# Improving a minibinder for an XdhC family protein, one trial at a time

The target is an XdhC family protein from an unclassified Caulobacter.

Target sequence: MNWARSALAQLTQGDVALVTILATEGSAPRDAGTKMVVWADGQAGTIGGGNLEHQVVDQARKMLLTQVHFALQDYPLGPLLAQCCGGRVRLLIERLDKIAVDWLTEAARRLDAAQPFEVRTRFNPGALTKTIAPVTASSPDGAPITLAGEPATARGARP

Starting binder sequence: QLTAEEVEELLREFFRDFMPKEALRRLKEALREAEKEGRFDSRPFYLREPVNPNSGSSSGGVFMFWFGDRVFLFPARV

Predicted complex (target, then binder):
Amino acid sequence: MNWARSALAQLTQGDVALVTILATEGSAPRDAGTKMVVWADGQAGTIGGGNLEHQVVDQARKMLLTQVHFALQDYPLGPLLAQCCGGRVRLLIERLDKIAVDWLTEAARRLDAAQPFEVRTRFNPGALTKTIAPVTASSPDGAPITLAGEPATARGARP
Amino acid sequence: QLTAEEVEELLREFFRDFMPKEALRRLKEALREAEKEGRFDSRPFYLREPVNPNSGSSSGGVFMFWFGDRVFLFPARV
Repeated sequence: MNWARSALAQLTQGDVALVTILATEGSAPRDAGTKMVVWADGQAGTIGGGNLEHQVVDQARKMLLTQVHFALQDYPLGPLLAQCCGGRVRLLIERLDKIAVDWLTEAARRLDAAQPFEVRTRFNPGALTKTIAPVTASSPDGAPITLAGEPATARGARP
Repeated sequence: QLTAEEVEELLREFFRDFMPKEALRRLKEALREAEKEGRFDSRPFYLREPVNPNSGSSSGGVFMFWFGDRVFLFPARV
């Protein structure tokens, strides 16, 4: 079961939320790119479980009751007994409606066929537009993007 | 067409302080250099997310910004 097919199945009953981990700092239960689908009374997939996931599911459901198309949220990961990761995560919560069916259908097809692809996000005022594309023969990133310094949480310094 | 500065602002909007200062500085320098050399092309401008179905729950794990003939990895990890 893939996230795109799960979203398509639930879109027949109303809008759904797609949760994506955009970024992590420090230790986190899942890597960037992890996806979870949330609808009024259910979910498919996980972003790592625990208190983080419960709060995010609640926020995603609340967003679906509004007219907001996406939200960007930061969650600190506190030192918990089972979750001693001292990091934080940045999440993208997107509303999916019937406009998303075309790109989700292509994504689901690629996922079913185990074919790599790219999700390309174009930025518009108040909205995100997605398309599916083949993976371009990637030039390896020869320039480091990761800061040669410390994570912001480790130093307490922020940009 | 977006300017190099507008591209930078969109990335800052999306990643905020998860983008380390040095990485942001290097990106800004690369964008400005490309503009000076006439290599800057903001068409199309995308945040690229590669998805690899064979890598399990960490599919992709890295967001990429494609700009001209260069790719900048925005690893969502530190």

All structures and binding effects described here are computed predictions; none has been measured.

## Trial 1: threonine in place of Val71

The starting design is the first current lead. The binder's Val71 sits on its third strand, only grazing the target's Ser139. The swap trades a greasy side chain for a similarly sized one with a hydroxyl.

By the score, the threonine version is superior, and it becomes the current lead. Thr71 makes only slight contact with the target's Ser138, so the contacts do not explain the gain.

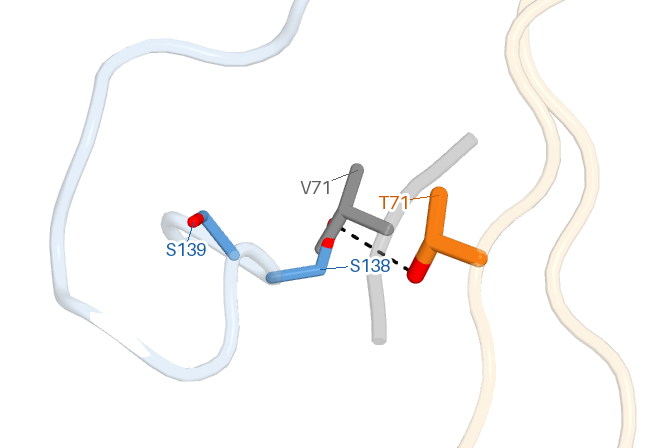
Threonine (orange) in place of the binder's Val71 (gray), with the target's Ser138 and Ser139 in blue. Here and below, any dashes link polar atoms that lie close in one sampled model; some don't hold up in repeat predictions, and the text doesn't count them.

## Trial 2: tryptophan in place of Phe18

Phe18 lies in the loop after the binder's first helix, against the target's Ala23, Thr24, Glu25, Arg88, Val89 and Arg90. Tryptophan is larger and adds a polar NH group.

Predicted affinity is essentially unchanged, so Phe18 stays. Trp18 keeps all those contacts and gains a hydrogen bond to the target's Asp74, while the binder's Phe14 loses contact with Leu92 and Leu128. These changes may offset each other.

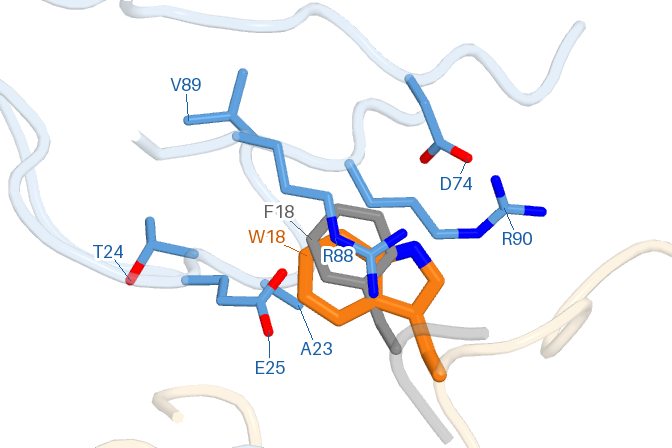
Tryptophan in place of the binder's Phe18, beside the target's Asp74, Arg88 and Arg90.

## Trial 3: aspartate in place of Glu29

Glu29, on the binder's second helix, has no lasting contact with the target. Aspartate keeps the negative charge on a shorter side chain.

The model finds binding about equally likely, and the current lead stands. Asp29 also lacks a steady partner, which fits the flat result. Elsewhere, the binder's Phe72 now rests against the target's Ile145.

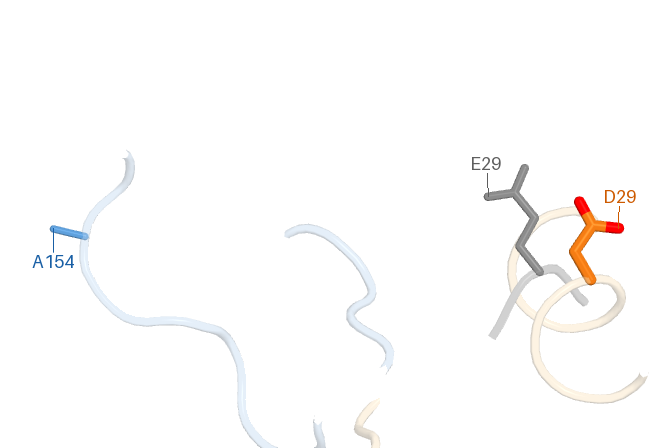
Aspartate in place of the binder's Glu29, with the target's Ala154 nearby.

## Trial 4: histidine in place of Phe14

Phe14, on the first helix, reaches into a greasy patch of the target: Leu22, Phe70, Leu72, Leu92, Phe123 and Leu128. Its backbone also hydrogen-bonds to Arg90. Histidine is smaller and more polar.

By the score the two versions are level, so Phe14 is kept. The predicted pose shifts: His14 touches only Phe70, and the backbone bonds from residues 13 and 14 to Arg90 disappear. The binder's Leu10 and Phe15 pick up new contacts, with Asn124 and with Leu72 and Phe123, which may compensate.

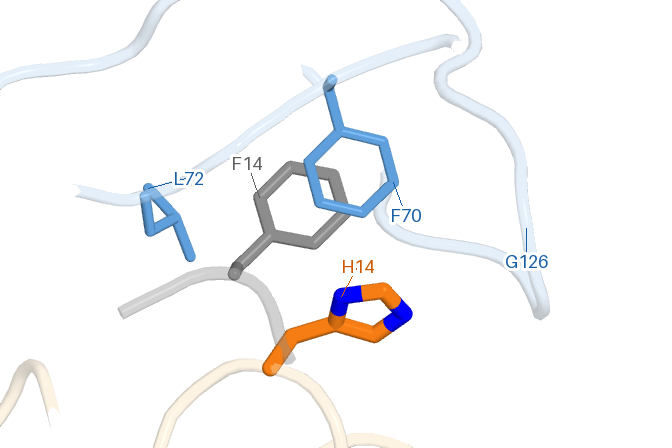
Histidine in place of the binder's Phe14, near the target's Phe70 and Leu72, with the old binder laid onto the new pose.

## Trial 5: tyrosine in place of Gly60

Gly60 is in a loop, just brushing the target's Ala32. Tyrosine brings a large aromatic ring where there was no side chain.

The predicted stability of the complex barely changes, and glycine remains. Tyr60 does find partners, lying against the target's Arg155 and Gly156. The contacts do not show why this adds nothing.

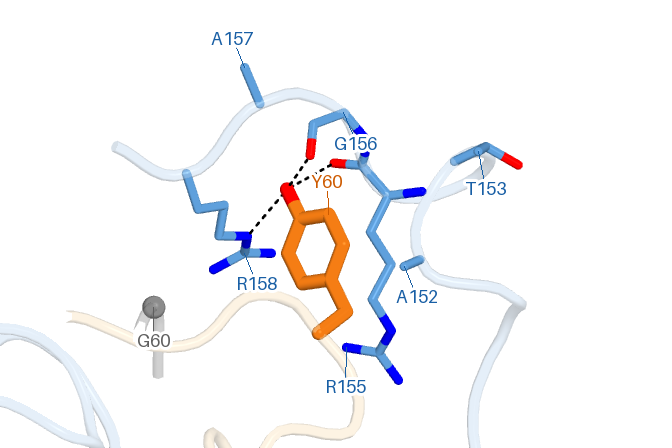
Tyrosine in place of the binder's Gly60, near the target's Arg155 and Gly156, with the old binder laid onto the new pose.

## Trial 6: lysine in place of Phe74

Phe74, on the third strand, is at the edge of contact with the target's Ala148. The swap replaces an aromatic ring with a flexible, positively charged chain.

Lysine is neither more nor less likely to bind, by the model, so Phe74 stays. The pose shifts, and Lys74 just reaches Ile145. Backbone bonds from Ala76 and Val78 to the target's Thr24 are lost, while Met64 and Phe65 gain contact with Pro144 and Ile145. Those exchanges may roughly cancel.

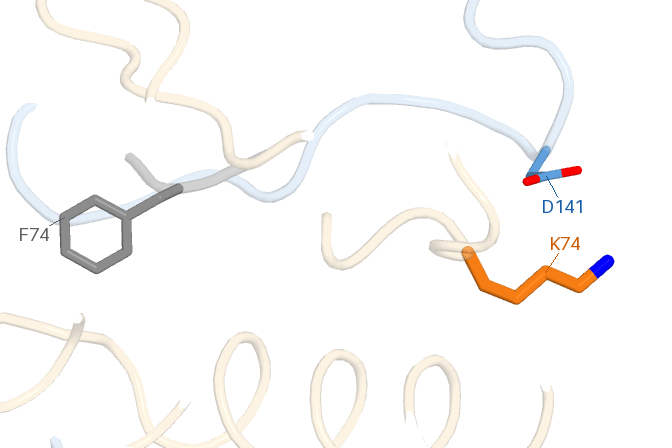
Lysine in place of the binder's Phe74, with the target's Asp141 and the old binder laid onto the new pose.

## Trial 7: valine in place of Pro44, alanine in place of Glu49

Pro44, in a loop, lightly touches the target's Arg122. Glu49, on the first strand, forms a salt bridge with Lys35 and a backbone bond with Val119. Alanine removes the charge.

Predicted affinity holds steady, and neither swap is carried forward. Val44 has no steady contact. Ala49 loses the salt bridge but keeps the backbone bond, perhaps because that bond does not depend on the side chain. The binder's Leu2 also gains contact with Pro125. The pair cannot show what either swap does alone.

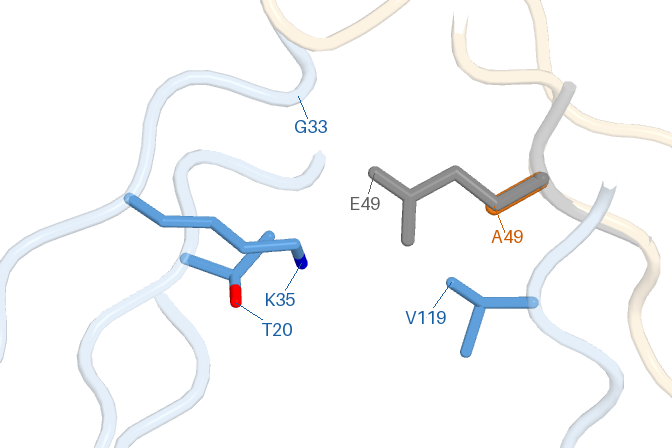
Alanine in place of the binder's Glu49, beside the target's Lys35 and Val119.

## Trial 8: tyrosine in place of Phe18

This trial returns to Phe18 and its neighbors from Ala23 to Glu25 and Arg88 to Arg90. Tyrosine keeps the ring and adds a hydroxyl.

The score cannot separate the two, so phenylalanine stays again. Tyr18 keeps the old contacts, touches and hydrogen-bonds to Asp74, and hydrogen-bonds to the backbone of Val89 and Arg90. As with tryptophan, added polar contacts bring no predicted gain, possibly because burying polar groups has its own cost.

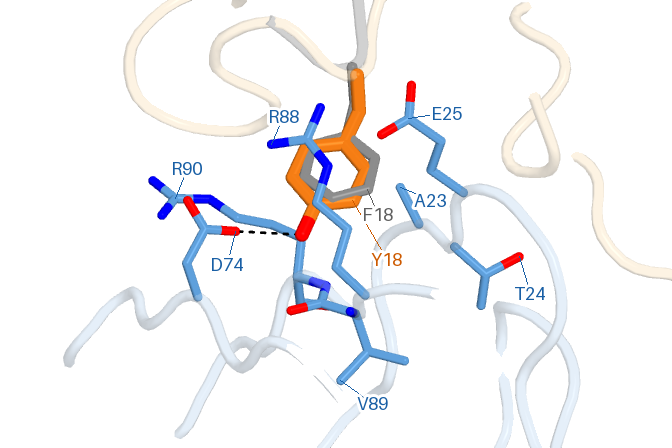
Tyrosine in place of the binder's Phe18, beside the target's Asp74, Val89 and Arg90.

## Trial 9: isoleucine in place of Val51, glycine in place of Asp69

Val51, on the first strand, rests against the target's Phe117 and shares a backbone bond with it. Asp69, in a loop, has no steady target contact. One swap enlarges a greasy side chain; the other removes a negative charge.

Together they are predicted to stabilize the complex, and both join Thr71 in the current lead. Ile51 keeps its hold on Phe117 and adds Val119, plausibly through its extra bulk. Gly69 comes near Asp141. Thr71 gains a backbone bond with Ile145, and Gly56 gains one to Trp3. The credit cannot be divided between the two swaps.

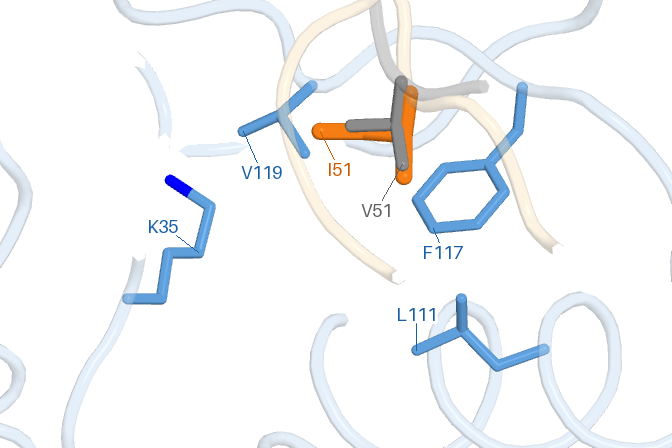
Isoleucine in place of the binder's Val51, against the target's Phe117 and Val119.

## Trial 10: leucine in place of Phe65

Phe65, on the second strand, lies against the target's Leu147. Leucine is also greasy, but smaller and without a ring.

This version is inferior by the score, and Phe65 stays. Leu65 has no steady contact with the target, probably because it is too small to replace the ring. Ser57 and Trp66 also lose contacts, with Gly33 and Arg120.

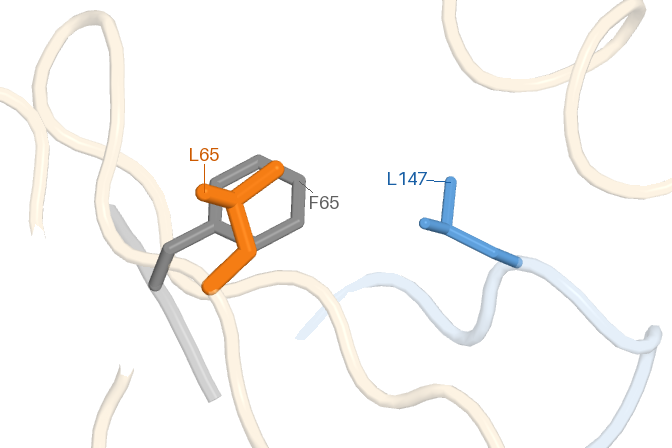
Leucine in place of the binder's Phe65, near the target's Leu147.

## Trial 11: valine in place of Phe45, arginine in place of Ser57

Phe45, in the loop before the first strand, skims the target's Arg122. Ser57, in a later loop, rests against Gly33. One swap shrinks a ring; the other adds a long, charged chain.

The pair is predicted to destabilize the complex badly, and neither is kept. Yet Arg57 forms a salt bridge with Asp31 and a hydrogen bond to the backbone of Ala32, and Val45 meets Phe123. The pose also shifts, costing Phe14, Phe15 and Trp66 one contact each. New bonds evidently do not guarantee a better prediction, and the source of the loss is unresolved.

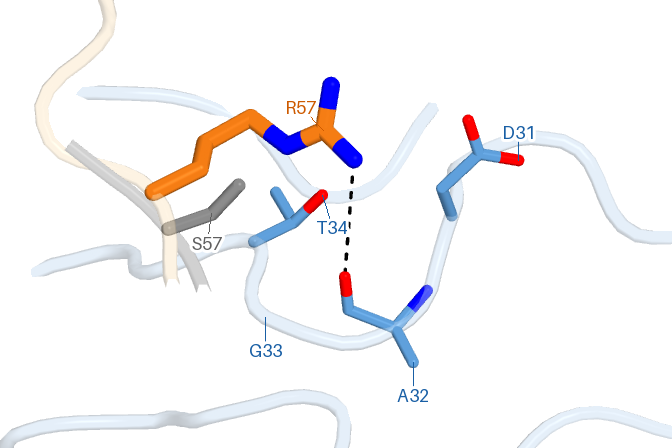
Arginine in place of the binder's Ser57, beside the target's Asp31, Ala32 and Gly33.

## Trial 12: valine in place of Arg48, arginine in place of Val62

Arg48, on the first strand, forms a salt bridge with the target's Glu118 and sits near the like-charged Arg120. Val62, in a loop, has no steady target contact.

Predicted affinity decreases, so both swaps are dropped. Val48 still touches Glu118 and Arg120 but cannot form the salt bridge, a likely contributor to the loss. Arg62 finds no steady partner.

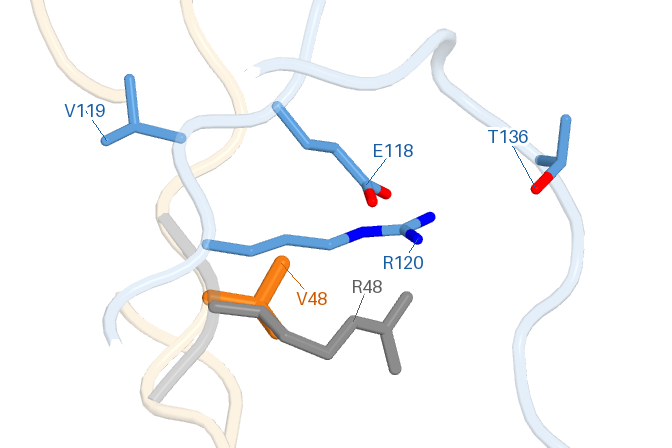
Valine in place of the binder's Arg48, beside the target's Glu118 and Arg120.

## Trial 13: arginine in place of Val62, glycine in place of Ala76

Arginine at position 62 returns with a new partner. Ala76, in the loop after the third strand, touches the target's Ala23 and shares a backbone bond with Thr24.

The combination is more likely to bind, by the model, and both swaps enter the current lead. Arg62 still lacks a steady contact. Gly76 keeps the bond to Thr24, and the binder's Phe74 now rests against Ala23, perhaps using room left by the smaller residue. Which swap matters more is unknown.

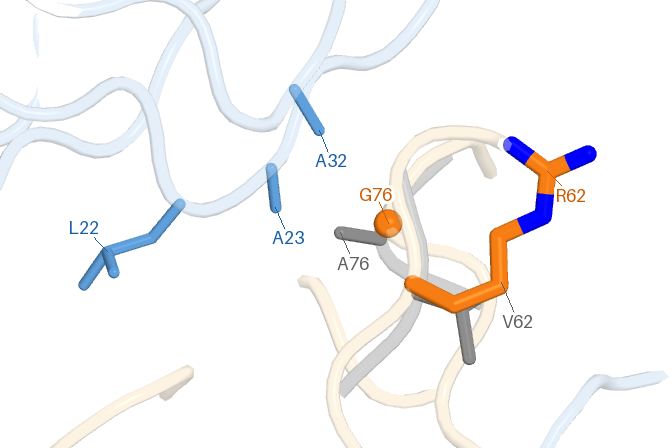
Glycine in place of the binder's Ala76 and arginine in place of Val62, near the target's Leu22, Ala23 and Ala32.

## Trial 14: valine in place of Tyr46, glycine in place of Ser58

Tyr46, in the loop before the first strand, spans the target's Arg120 and Arg122. Ser58 lightly touches Ala32 and Gly33.

By the score this version is far inferior, and the current lead stands. Val46 reaches Arg120 but not Arg122, as might be expected of a smaller side chain. Gly58 has no steady contact, and Gly56 loses its backbone bond to Trp3. The two swaps remain entangled.

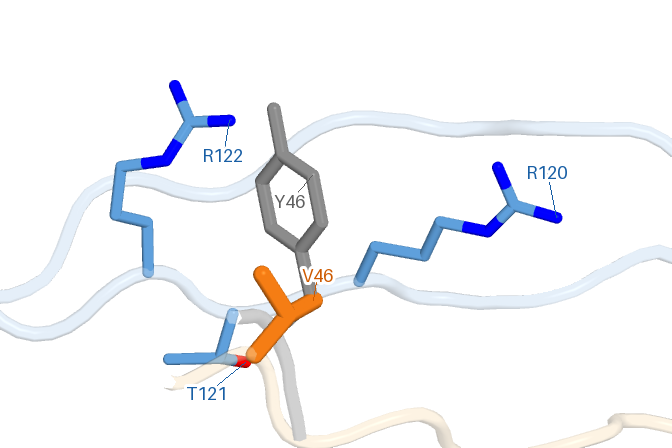
Valine in place of the binder's Tyr46, beside the target's Arg120 and Arg122.

## Trial 15: tryptophan in place of Leu47, arginine in place of Ser57

Leu47, on the first strand, rests against the target's Phe123 and pairs with Thr121 through the backbone. Ser57 grazes Gly33 and Thr34.

Predicted affinity drops sharply, and both swaps are rejected. Trp47 keeps the backbone pairing and touches Leu22, Leu92 and Thr121, but loses Phe123; its bulk may fit poorly. Arg57 now lies near the target's Arg30, a like charge. Either swap could be responsible.

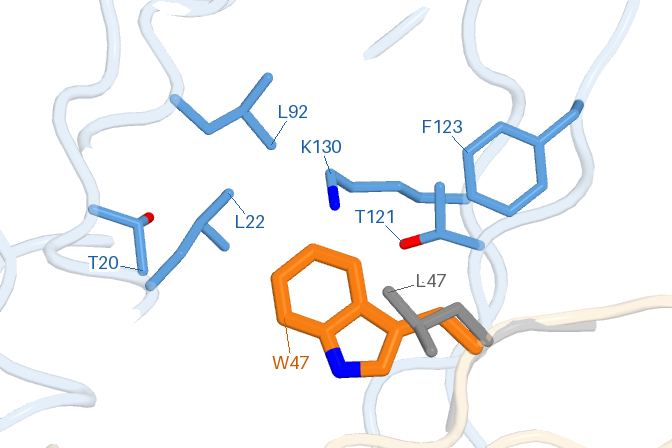
Tryptophan in place of the binder's Leu47, near the target's Leu22, Leu92 and Phe123.

## Trial 16: valine in place of Phe45, valine in place of Tyr46

These neighboring rings lie against the target's Phe123, and against Arg120 and Arg122, respectively. Both become small and greasy.

The double swap is predicted to weaken the complex greatly, so both rings stay. Val45 still touches Phe123, but Val46 again loses Arg122. Less aromatic surface is a plausible cause, though the trial cannot separate the two positions.

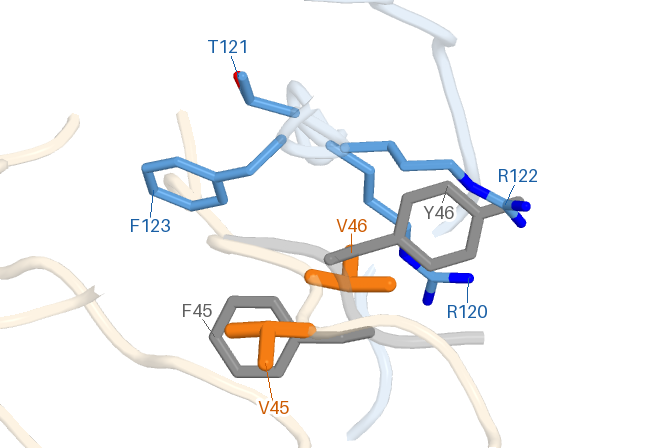
Valine in place of both Phe45 and Tyr46 on the binder, beside the target's Arg120, Arg122 and Phe123.

## The final design

The overall best is the lead from trial 13. It carries Thr71, Ile51, Gly69, Arg62 and Gly76, and is far superior to the starting design by the score.

Final binder sequence: QLTAEEVEELLREFFRDFMPKEALRRLKEALREAEKEGRFDSRPFYLREPINPNSGSSSGGRFMFWFGGRTFLFPGRV

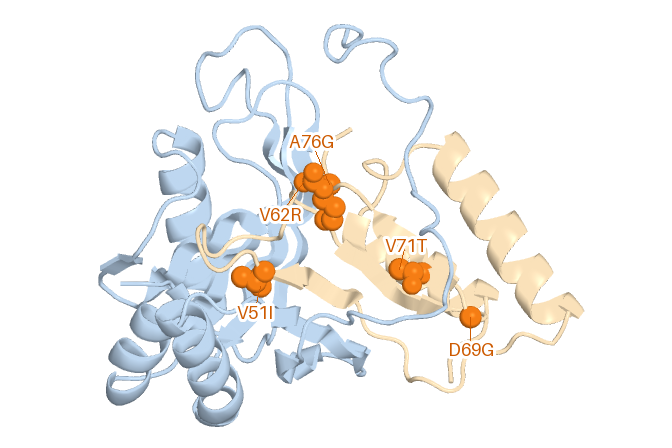
The whole final complex, with the target in pale blue, the binder in pale orange and the side chains that differ from the start as orange spheres.

## What this target wants from a binder

The predictions favor a first strand that pairs with the target's Phe117 to Thr121 and carries suitable side chains: a greasy residue at 51, with isoleucine promising; leucine at 47; and arginine at 48, facing Glu118. Just before it, they favor aromatic rings at 45 and 46, although every trial there included a second swap. Phenylalanine at 65 has the clearest support, since its replacement was tested alone.

Phe18 suits its pocket, but tryptophan and tyrosine score alike. Phe14 makes many greasy contacts, yet histidine costs little in the model. Threonine at 71 is favored on its own evidence; glycine at 69 and 76 and arginine at 62 are favored only as parts of pairs.

The predictions advise against shrinking the rings near Arg120, Arg122 and Phe123. They also urge caution with arginine at 57, which appears in two sharply weaker pairs, even though it formed a salt bridge in one. An added hydrogen bond or salt bridge is not, by itself, a reason to expect tighter binding here.